Antibody variants against a glyoxalase-like protein

The target is a glyoxalase-like domain-containing protein from Bacteroidota, possibly just one domain of it. Its site combines several strands, neighbouring loops and a little helical surface.

Target sequence: MSIPFEAGINIAIKIPKSKYEKTVAFHRDILKLAVEEKKIDNATVSRTHEVKFGNNIIWLDCVDNYTHSETWLQLTVPNVEEATQYLQLNGVEACDEIEELPENMHWITDSAGTVFNVQQTPS

Starting antibody Fv: VH: EVQLVQSGAEVKKPGESLKISCKGSGYTSTDGYIGWVRQMPGKGLEWMGDIKPSEGRTYYSEKFKVQVTISADKSISTAYLQWSSLKASDTAMYYCARDGGTFGLPLAYWGQGTLVTVSS VL: DIVMTQTPLSLSVTPGQPASISCRSSQSLPMYFVDSALHWYLQKPGQSPQLLIYEASKRAEGVPDRFSGSGSGTDFTLKISRVEAEDVGVYYCMQSNSVYDTFGQGTKVEIK

Backbone model:
């Protein structure tokens, strides 16, 4: 293997708008996890809450066009361009149309439709 | 080009109500935030709160949440800052500011300010 | 609220000399896709504030490259490599990590 993919700490849960408030309340009020609303400026995600979750951070993202929740994961790599080329050679194309991203990051999916962010390892 | 034009200076007495405006133009997205910032004479900037006009969602600084009301009329691209009962301590310059894009240009565009003077 | 603390509060600089302003936050400022939700503004005398640096280190459009930002976590720095007369004013750091924005106290930069 030529690209060292590592697990990122960020987990996003895409939550339908109609279920958003109750889902946030479940994490904050019932589970009593550390939940804090964070500012977001994104065309498809209208709100987000950060949930501290052990060594991970869960992001509860409010989205309009979903009927069920989805869980998206994160990978980090030393070089995003090289990782993208490696993925393309193995038949994995970026699917960045599913949600806006900053440059130098990508969304990919596995065969079951699980979404992964591919981001450069934080310095 | 993005522009934020605020209503003119106001001279008021304690106890009076006031509503000042911030009219935006030159942007196509309604999913950004329009915030209000106070600057007391000779002092620094204080974020008061903001509104996301596409959703009507407001957030307030704890200091200001019972003192002012932030609203918007998205049909005319205008945000408002409103007091039901002014105090002399509300004398300040009030700026509106808007986010500049999808990814994190917070408060990139600023209005010219509205000077509010409250004196007996 | 996240408290932003600037040092120094006032700075007098000989033209052509560098200047450095520090900003410390009461908690870390990571965001989902950005390194830090920490921004710098300049308010020139008699003017509205203007964005200089966003996301700790990115220059806003039209900002000269003598302005640079750095830092992560809780400690951030704005540097001016060579101060010019037009750089006079009050510099503010601001966090947008939470839905409640907060400014630092401001740093007044004057020419000696």
């Amino acid at each position: 293997m030529s690209i060292p993919f590592e697990a990122g700490i960020n987990i996003a849960i895409k939550i339908p708008k109609s279920k958003y408030e109750k889902t946030v309340a479940f994490h904050r009020d019932i589970l009593k996890l550390a939940v804090e609303e964070k500012k977001i400026d994104n065309a498809t995600v209208s709100r987000t809450h950060e949930v501290k979750f052990g060594n991970n951070i869960i992001w509860l993202d409010c989205v309009d066009n979903y009927t069920h929740s989805e869980t998206w994961l994160q990978l980090t790599v030393p070089n995003v361009e090289e990782a993208t080329q490696y993925l393309q050679l193995n038949g994995v194309e970026a699917c960045d149309e599913i949600e806006e991203l900053p440059e130098n990051m990508h969304w990919i999916t596995d065969s079951a439709g699980t979404v992964f962010n591919v981001q450069q390892t934080p310095s | 080009e993005v522009q934020l034009v605020q209503s003119g200076a106001e001279v008021k007495k304690p106890g009076e109500s006031l509503k000042i405006s911030c009219k935006g133009s030159g942007y196509t997205s309604t999913d950004g935030y329009i915030g209000w910032v106070r600057q007391m004479p000779g002092k620094g900037l204080e974020w008061m709160g903001d509104i996301k006009p596409s959703e009507g969602r407001t957030y307030y600084s704890e200091k200001f949440k019972v003192q002012v009301t932030i609203s918007a009329d998205k049909s005319i691209s205008t945000a408002y800052l409103q007091w039901s009962s002014l105090k002399a301590s509300d004398t300040a310059m009030y700026y509106c500011a808007r986010d500049g894009g999808t990814f994190g240009l917070p408060l990139a565009y600023w209005g010219q300010g509205t000077l509010v003077t409250v004196s007996s | 609220d996240i408290v932003m603390t600037q040092t120094p509060l006032s700075l007098s600089v000989t033209p052509g000399q560098p200047a450095s302003i520090s900003c410390r936050s009461s908690q870390s400022l990571p965001m989902y896709f950005v390194d830090s939700a920490l921004h710098w503004y300049l308010q020139k005398p008699g003017q509205s504030p203007q964005l200089l640096i966003y996301e700790a280190s990115k220059r806003a459009e039209g900002v000269p490259d003598r302005f640079s930002g750095s830092g992560s976590g809780t400690d951030f720095t704005l540097k001016i490599s060579r101060v010019e007369a037009e750089d006079v004013g009050v510099y503010y750091c601001m966090q947008s990590n939470s839905v409640y924005d907060t400014f630092g106290q401001g740093t007044k930069v004057e020419i000696k």

All structures and binding outcomes here come from prediction, and none has been measured. Numbering runs sequentially along each chain. Antibody residues are marked heavy or light, and all others belong to the target. Each variant makes one replacement in the baseline, the best design up to that point.

1. Problem: Is heavy F103Y predicted to make the antibody a weaker binder? Solution: No, it is predicted to be far stronger, and it becomes the baseline. Heavy Phe103 rests against Glu100, Leu101 and Pro102. Tyrosine stays against Pro102 and hydrogen-bonds to Asn42 and the Glu100 backbone, while heavy Lys52 gains bonds to Asp41 and the Ile40 backbone. The added hydroxyl probably suits this polar spot between two target loops.

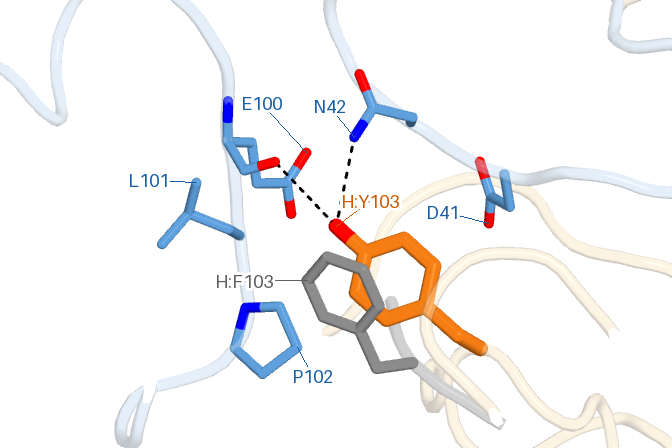
Heavy F103Y with the old binder laid onto the new pose, showing the old side chain in gray, the new in orange, and target residues including Asn42, Glu100 and Pro102 in blue. Only one of the repeated predictions is pictured each time, with dashes for its possible hydrogen bonds; the text goes by what most predictions agree on, which may be fewer bonds.

2. Problem: Does heavy D31T strengthen the modelled hold on the target? Solution: Yes, predicted binding strengthens, and the replacement is kept. Heavy Asp31 only grazes Asp41, whereas threonine hydrogen-bonds to it. A neutral donor plausibly suits this carboxylate better than another acid does. Nearby, heavy Tyr33 gains a bond to the Ile40 backbone, although heavy Lys52 loses its salt bridge to Asp41.

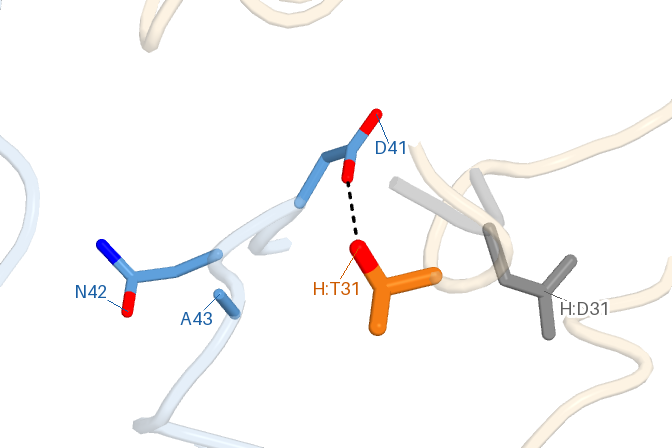
Heavy D31T beside target Asp41, Asn42 and Ala43, with the old binder laid onto the new pose.

3. Problem: Would you expect heavy K52W to help engage the target? Solution: No, it is expected to hinder engagement greatly, so the baseline stands. Heavy Lys52 hydrogen-bonds to the backbone of Ile40 and Ser46. Tryptophan instead leans on Lys39 and Ile40, and hydrogen bonds from heavy Tyr33 and heavy Tyr103 also disappear. Its bulk seems to disrupt a polar network.

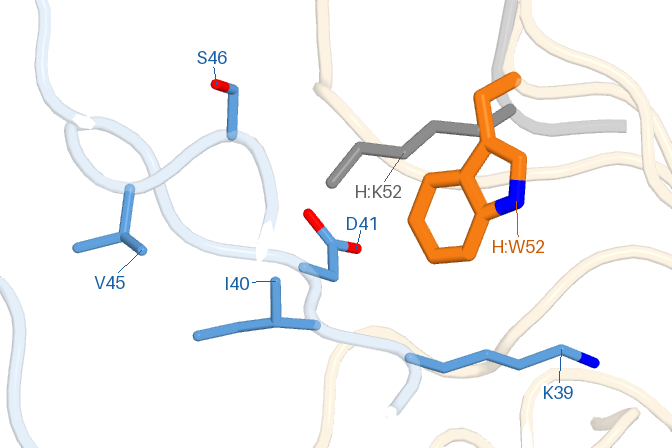
Heavy K52W near target Lys39, Ile40 and Ser46.

4. Problem: Is heavy S29Y expected to bind the target less well than the baseline? Solution: Yes, weaker binding is predicted, and serine stays. Heavy Ser29 only brushes Asp41, and tyrosine finds no lasting contact. The bonds from heavy Thr31 to Asp41 and heavy Tyr33 to Ile40 are lost, suggesting that the larger residue unsettles its own loop.

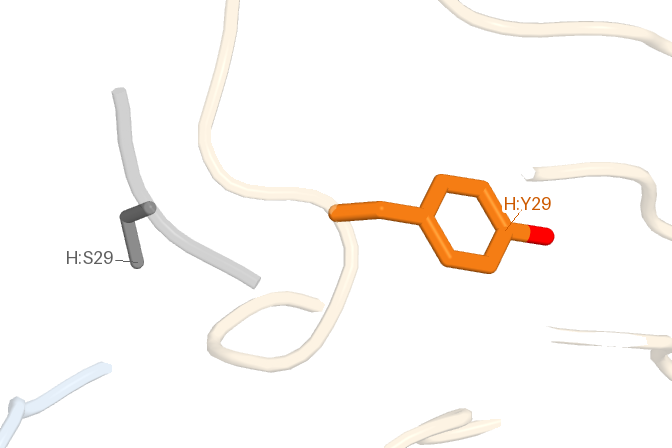
Heavy S29Y, with the old binder laid onto the new pose and no target residue close enough to draw.

5. Problem: True or false: light F33H would outperform the baseline. Solution: False, it is predicted to bind far worse and is dropped. Light Phe33 sits against Leu101, Pro102, Met105, Trp107 and Asn117. Histidine merely skims Ile40, Asp61, Glu99 and Pro102. The smaller, more polar ring is probably a poor match for the largely hydrophobic patch that phenylalanine covers.

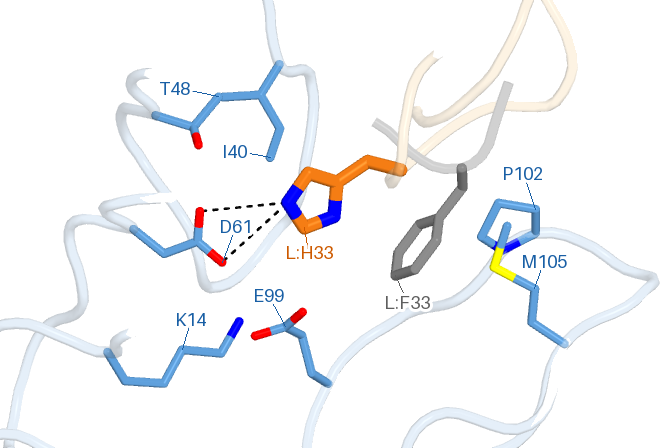
Light F33H among target Ile40, Asp61, Glu99, Pro102 and Met105.

6. Problem: Is light Y32R expected to make this a weaker binder? Solution: No, it is predicted to be stronger and joins the baseline. Light Tyr32 contacts Ile40 and Trp59 and hydrogen-bonds to Asp61. Arginine still lies against Trp59, but forms a salt bridge with Asp61 and a hydrogen bond to Thr48. These apparently outweigh the nearby positive charge of Lys14 and a lost contact between light Phe33 and Trp107.

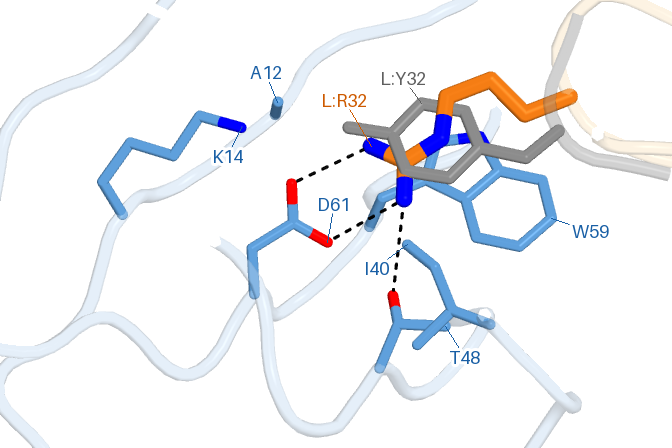
Light Y32R with target Lys14, Thr48, Trp59 and Asp61.

7. Problem: Does light F33L tighten the antibody's predicted grip? Solution: No, modelled binding becomes much weaker, so phenylalanine remains. Leucine keeps the contacts with Pro102 and Met105 but misses Leu101 and Asn117. Together with the histidine variant, this suggests that the patch needs both the breadth and the nonpolar character of a phenyl ring.

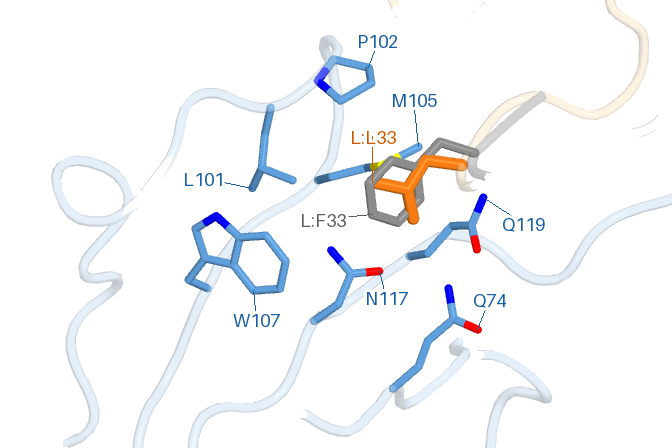
Light F33L beside target Leu101, Pro102, Met105 and Asn117.

8. Problem: Should heavy R57W help the antibody engage? Solution: No, predicted engagement is about the same, and the baseline is unchanged. Heavy Arg57 forms a salt bridge with Glu21 but lies against the similarly charged Arg47. Tryptophan rests on Ser46 and Arg47, removing both attraction and repulsion, which may roughly cancel.

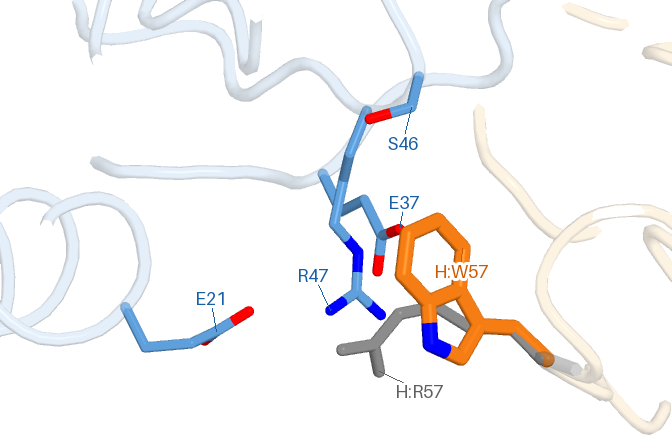
Heavy R57W near target Glu21, Ser46 and Arg47.

9. Problem: Would light R32N be expected to bind less well than the baseline? Solution: Yes, far weaker binding is predicted, and arginine is retained. Asparagine keeps the Trp59 contact but loses the links to Asp61 and Thr48, while neighbouring light Phe33 slips off Leu101 and Pro102. Since tyrosine and arginine both reach Asp61, length probably matters here alongside charge.

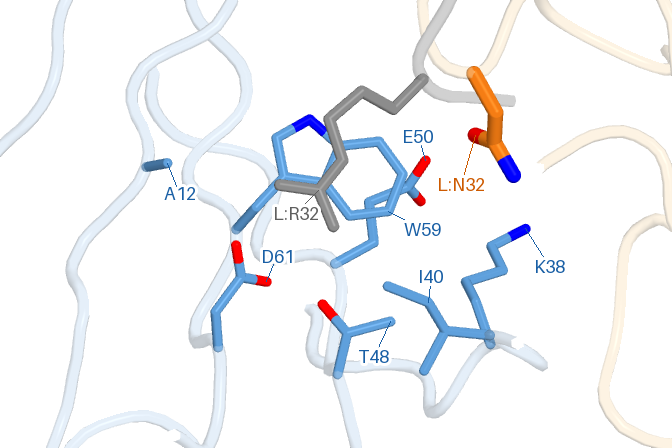
Light R32N with target Thr48, Trp59 and Asp61.

10. Problem: True or false: light M31G is predicted to bind better than the baseline. Solution: False, it is predicted to underperform and is set aside. Light Met31 lies against Lys38, whereas glycine makes no stable contact. The salt bridge from heavy Arg98 to Asp41 also goes. Lost packing and a more flexible loop could both contribute.

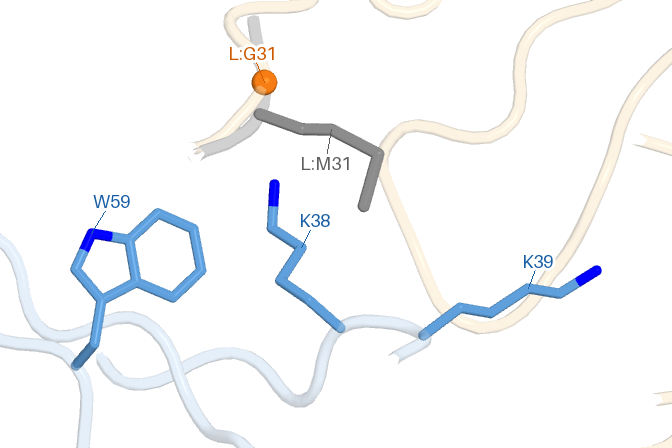
Light M31G near target Lys38, Lys39 and Trp59.

11. Problem: Could you tell me whether heavy Y33W weakens modelled binding? Solution: It is predicted to be roughly equivalent, so tyrosine stays. Heavy Tyr33 rests against Lys39 and Ile40 and hydrogen-bonds to the Ile40 backbone. Tryptophan preserves the Lys39 contact and that bond, suggesting that either aromatic hydrogen-bond donor can serve.

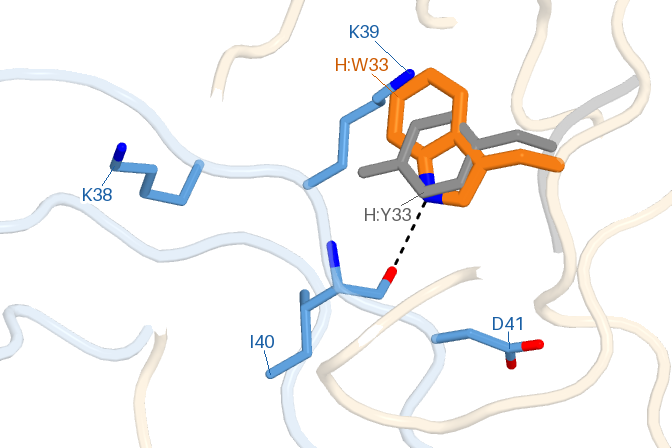
Heavy Y33W beside target Lys39 and Ile40.

12. Problem: Does light M31D strengthen the predicted hold on the target? Solution: No, computed binding gets far weaker, and methionine remains. Despite its opposite charge, aspartate forms no salt bridge with Lys38, methionine's partner, nor any other steady contact. Heavy Arg98 and heavy Asp99 lose interactions with Asp41, and heavy Leu105 leaves Lys39. As with glycine, the missing packing may matter, and the cost of shielding a charge from water could add to it.

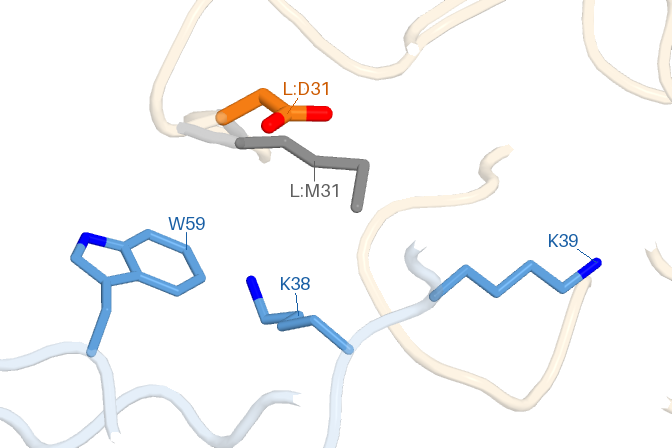
Light M31D near target Lys38, Lys39 and Trp59.

13. Problem: Would you expect heavy D99N to aid engagement? Solution: No, modelled engagement seems unaffected, and the baseline holds. Heavy Asp99 touches Asp41, placing like charges together. Asparagine turns this into a hydrogen bond, but the bonds from heavy Lys52 to Ser46 and heavy Tyr103 to Asn42 vanish, perhaps offsetting the local benefit.

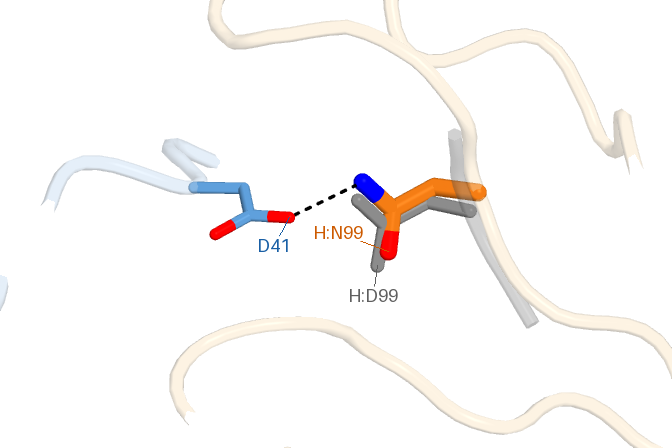
Heavy D99N beside target Asp41.

14. Problem: Is poorer binding expected from heavy Y59K? Solution: No, comparable binding is predicted, and the baseline keeps tyrosine. Heavy Tyr59 touches and hydrogen-bonds to Glu37. Lysine forms a salt bridge there instead, while heavy Glu55 loses its own to Lys17. Either partner appears acceptable to Glu37.

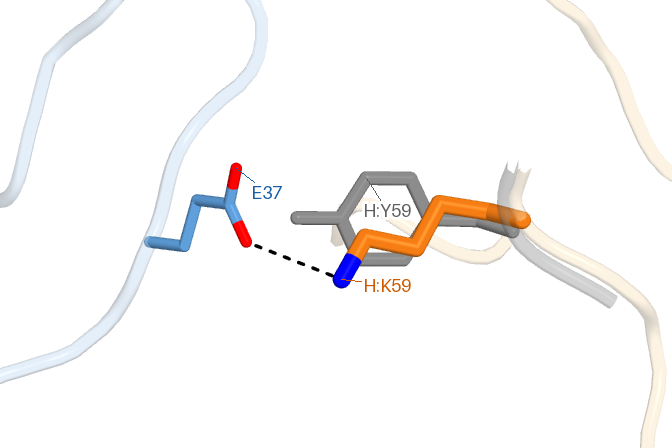
Heavy Y59K beside target Glu37.

15. Problem: True or false: heavy Y33R would outperform the baseline. Solution: False, its predicted binding falls far short, and it is not kept. Arginine only grazes Lys39 and Ile40, giving up tyrosine's packing and backbone hydrogen bond. Given that tryptophan is tolerated, the missing ring is a likely cause, possibly compounded by positive charge near Lys39.

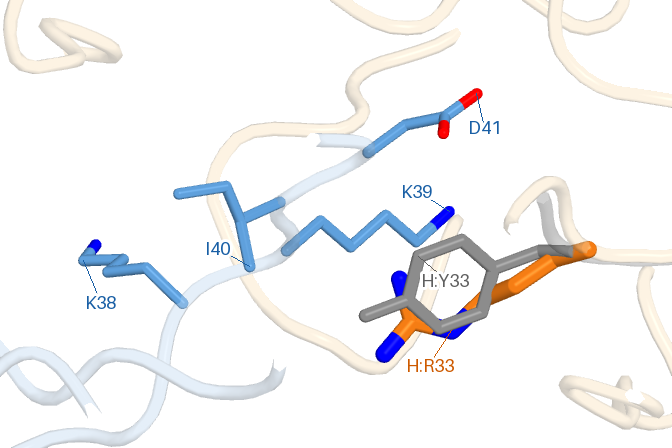
Heavy Y33R near target Lys39, Ile40 and Asp41.

The best design overall is variant 6, which carries heavy F103Y, heavy D31T and light Y32R. It is predicted to bind far better than the start, with a confidently modelled interface.

Final sequence: VH: EVQLVQSGAEVKKPGESLKISCKGSGYTSTTGYIGWVRQMPGKGLEWMGDIKPSEGRTYYSEKFKVQVTISADKSISTAYLQWSSLKASDTAMYYCARDGGTYGLPLAYWGQGTLVTVSS VL: DIVMTQTPLSLSVTPGQPASISCRSSQSLPMRFVDSALHWYLQKPGQSPQLLIYEASKRAEGVPDRFSGSGSGTDFTLKISRVEAEDVGVYYCMQSNSVYDTFGQGTKVEIK

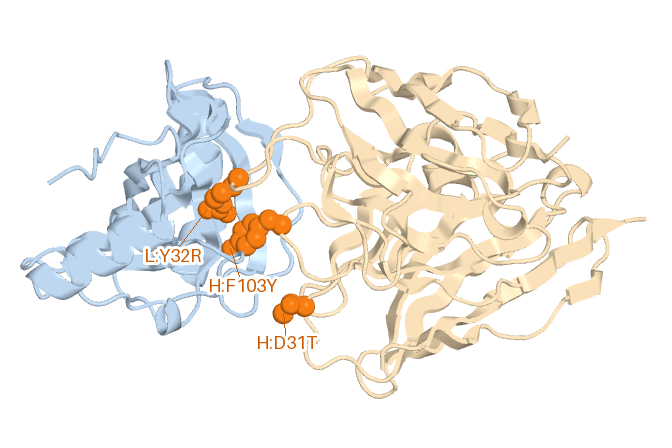
The final complex, with the target pale blue, the antibody pale orange and side chains that differ from the start as orange spheres.

What does this target want from a binder? Along its loop from Lys38 to Asn42, the predictions favor close packing combined with hydrogen bonds: threonine at heavy 31, tyrosine or tryptophan at heavy 33, lysine at heavy 52, tyrosine at heavy 103 and methionine at light 31. Heavy Asp50 and light Asp101 pair with Lys39, though no variant tests them. Elsewhere, the predictions favor a long, positive side chain at light 32 to reach Asp61, and phenylalanine at light 33 to cover the patch around Leu101, Pro102 and Met105.

Heavy 57, 59 and 99 tolerate the replacements tried. The predictions argue against bulky rings at heavy 29 and 52, arginine at heavy 33, glycine or aspartate at light 31, and smaller side chains at light 32 and 33.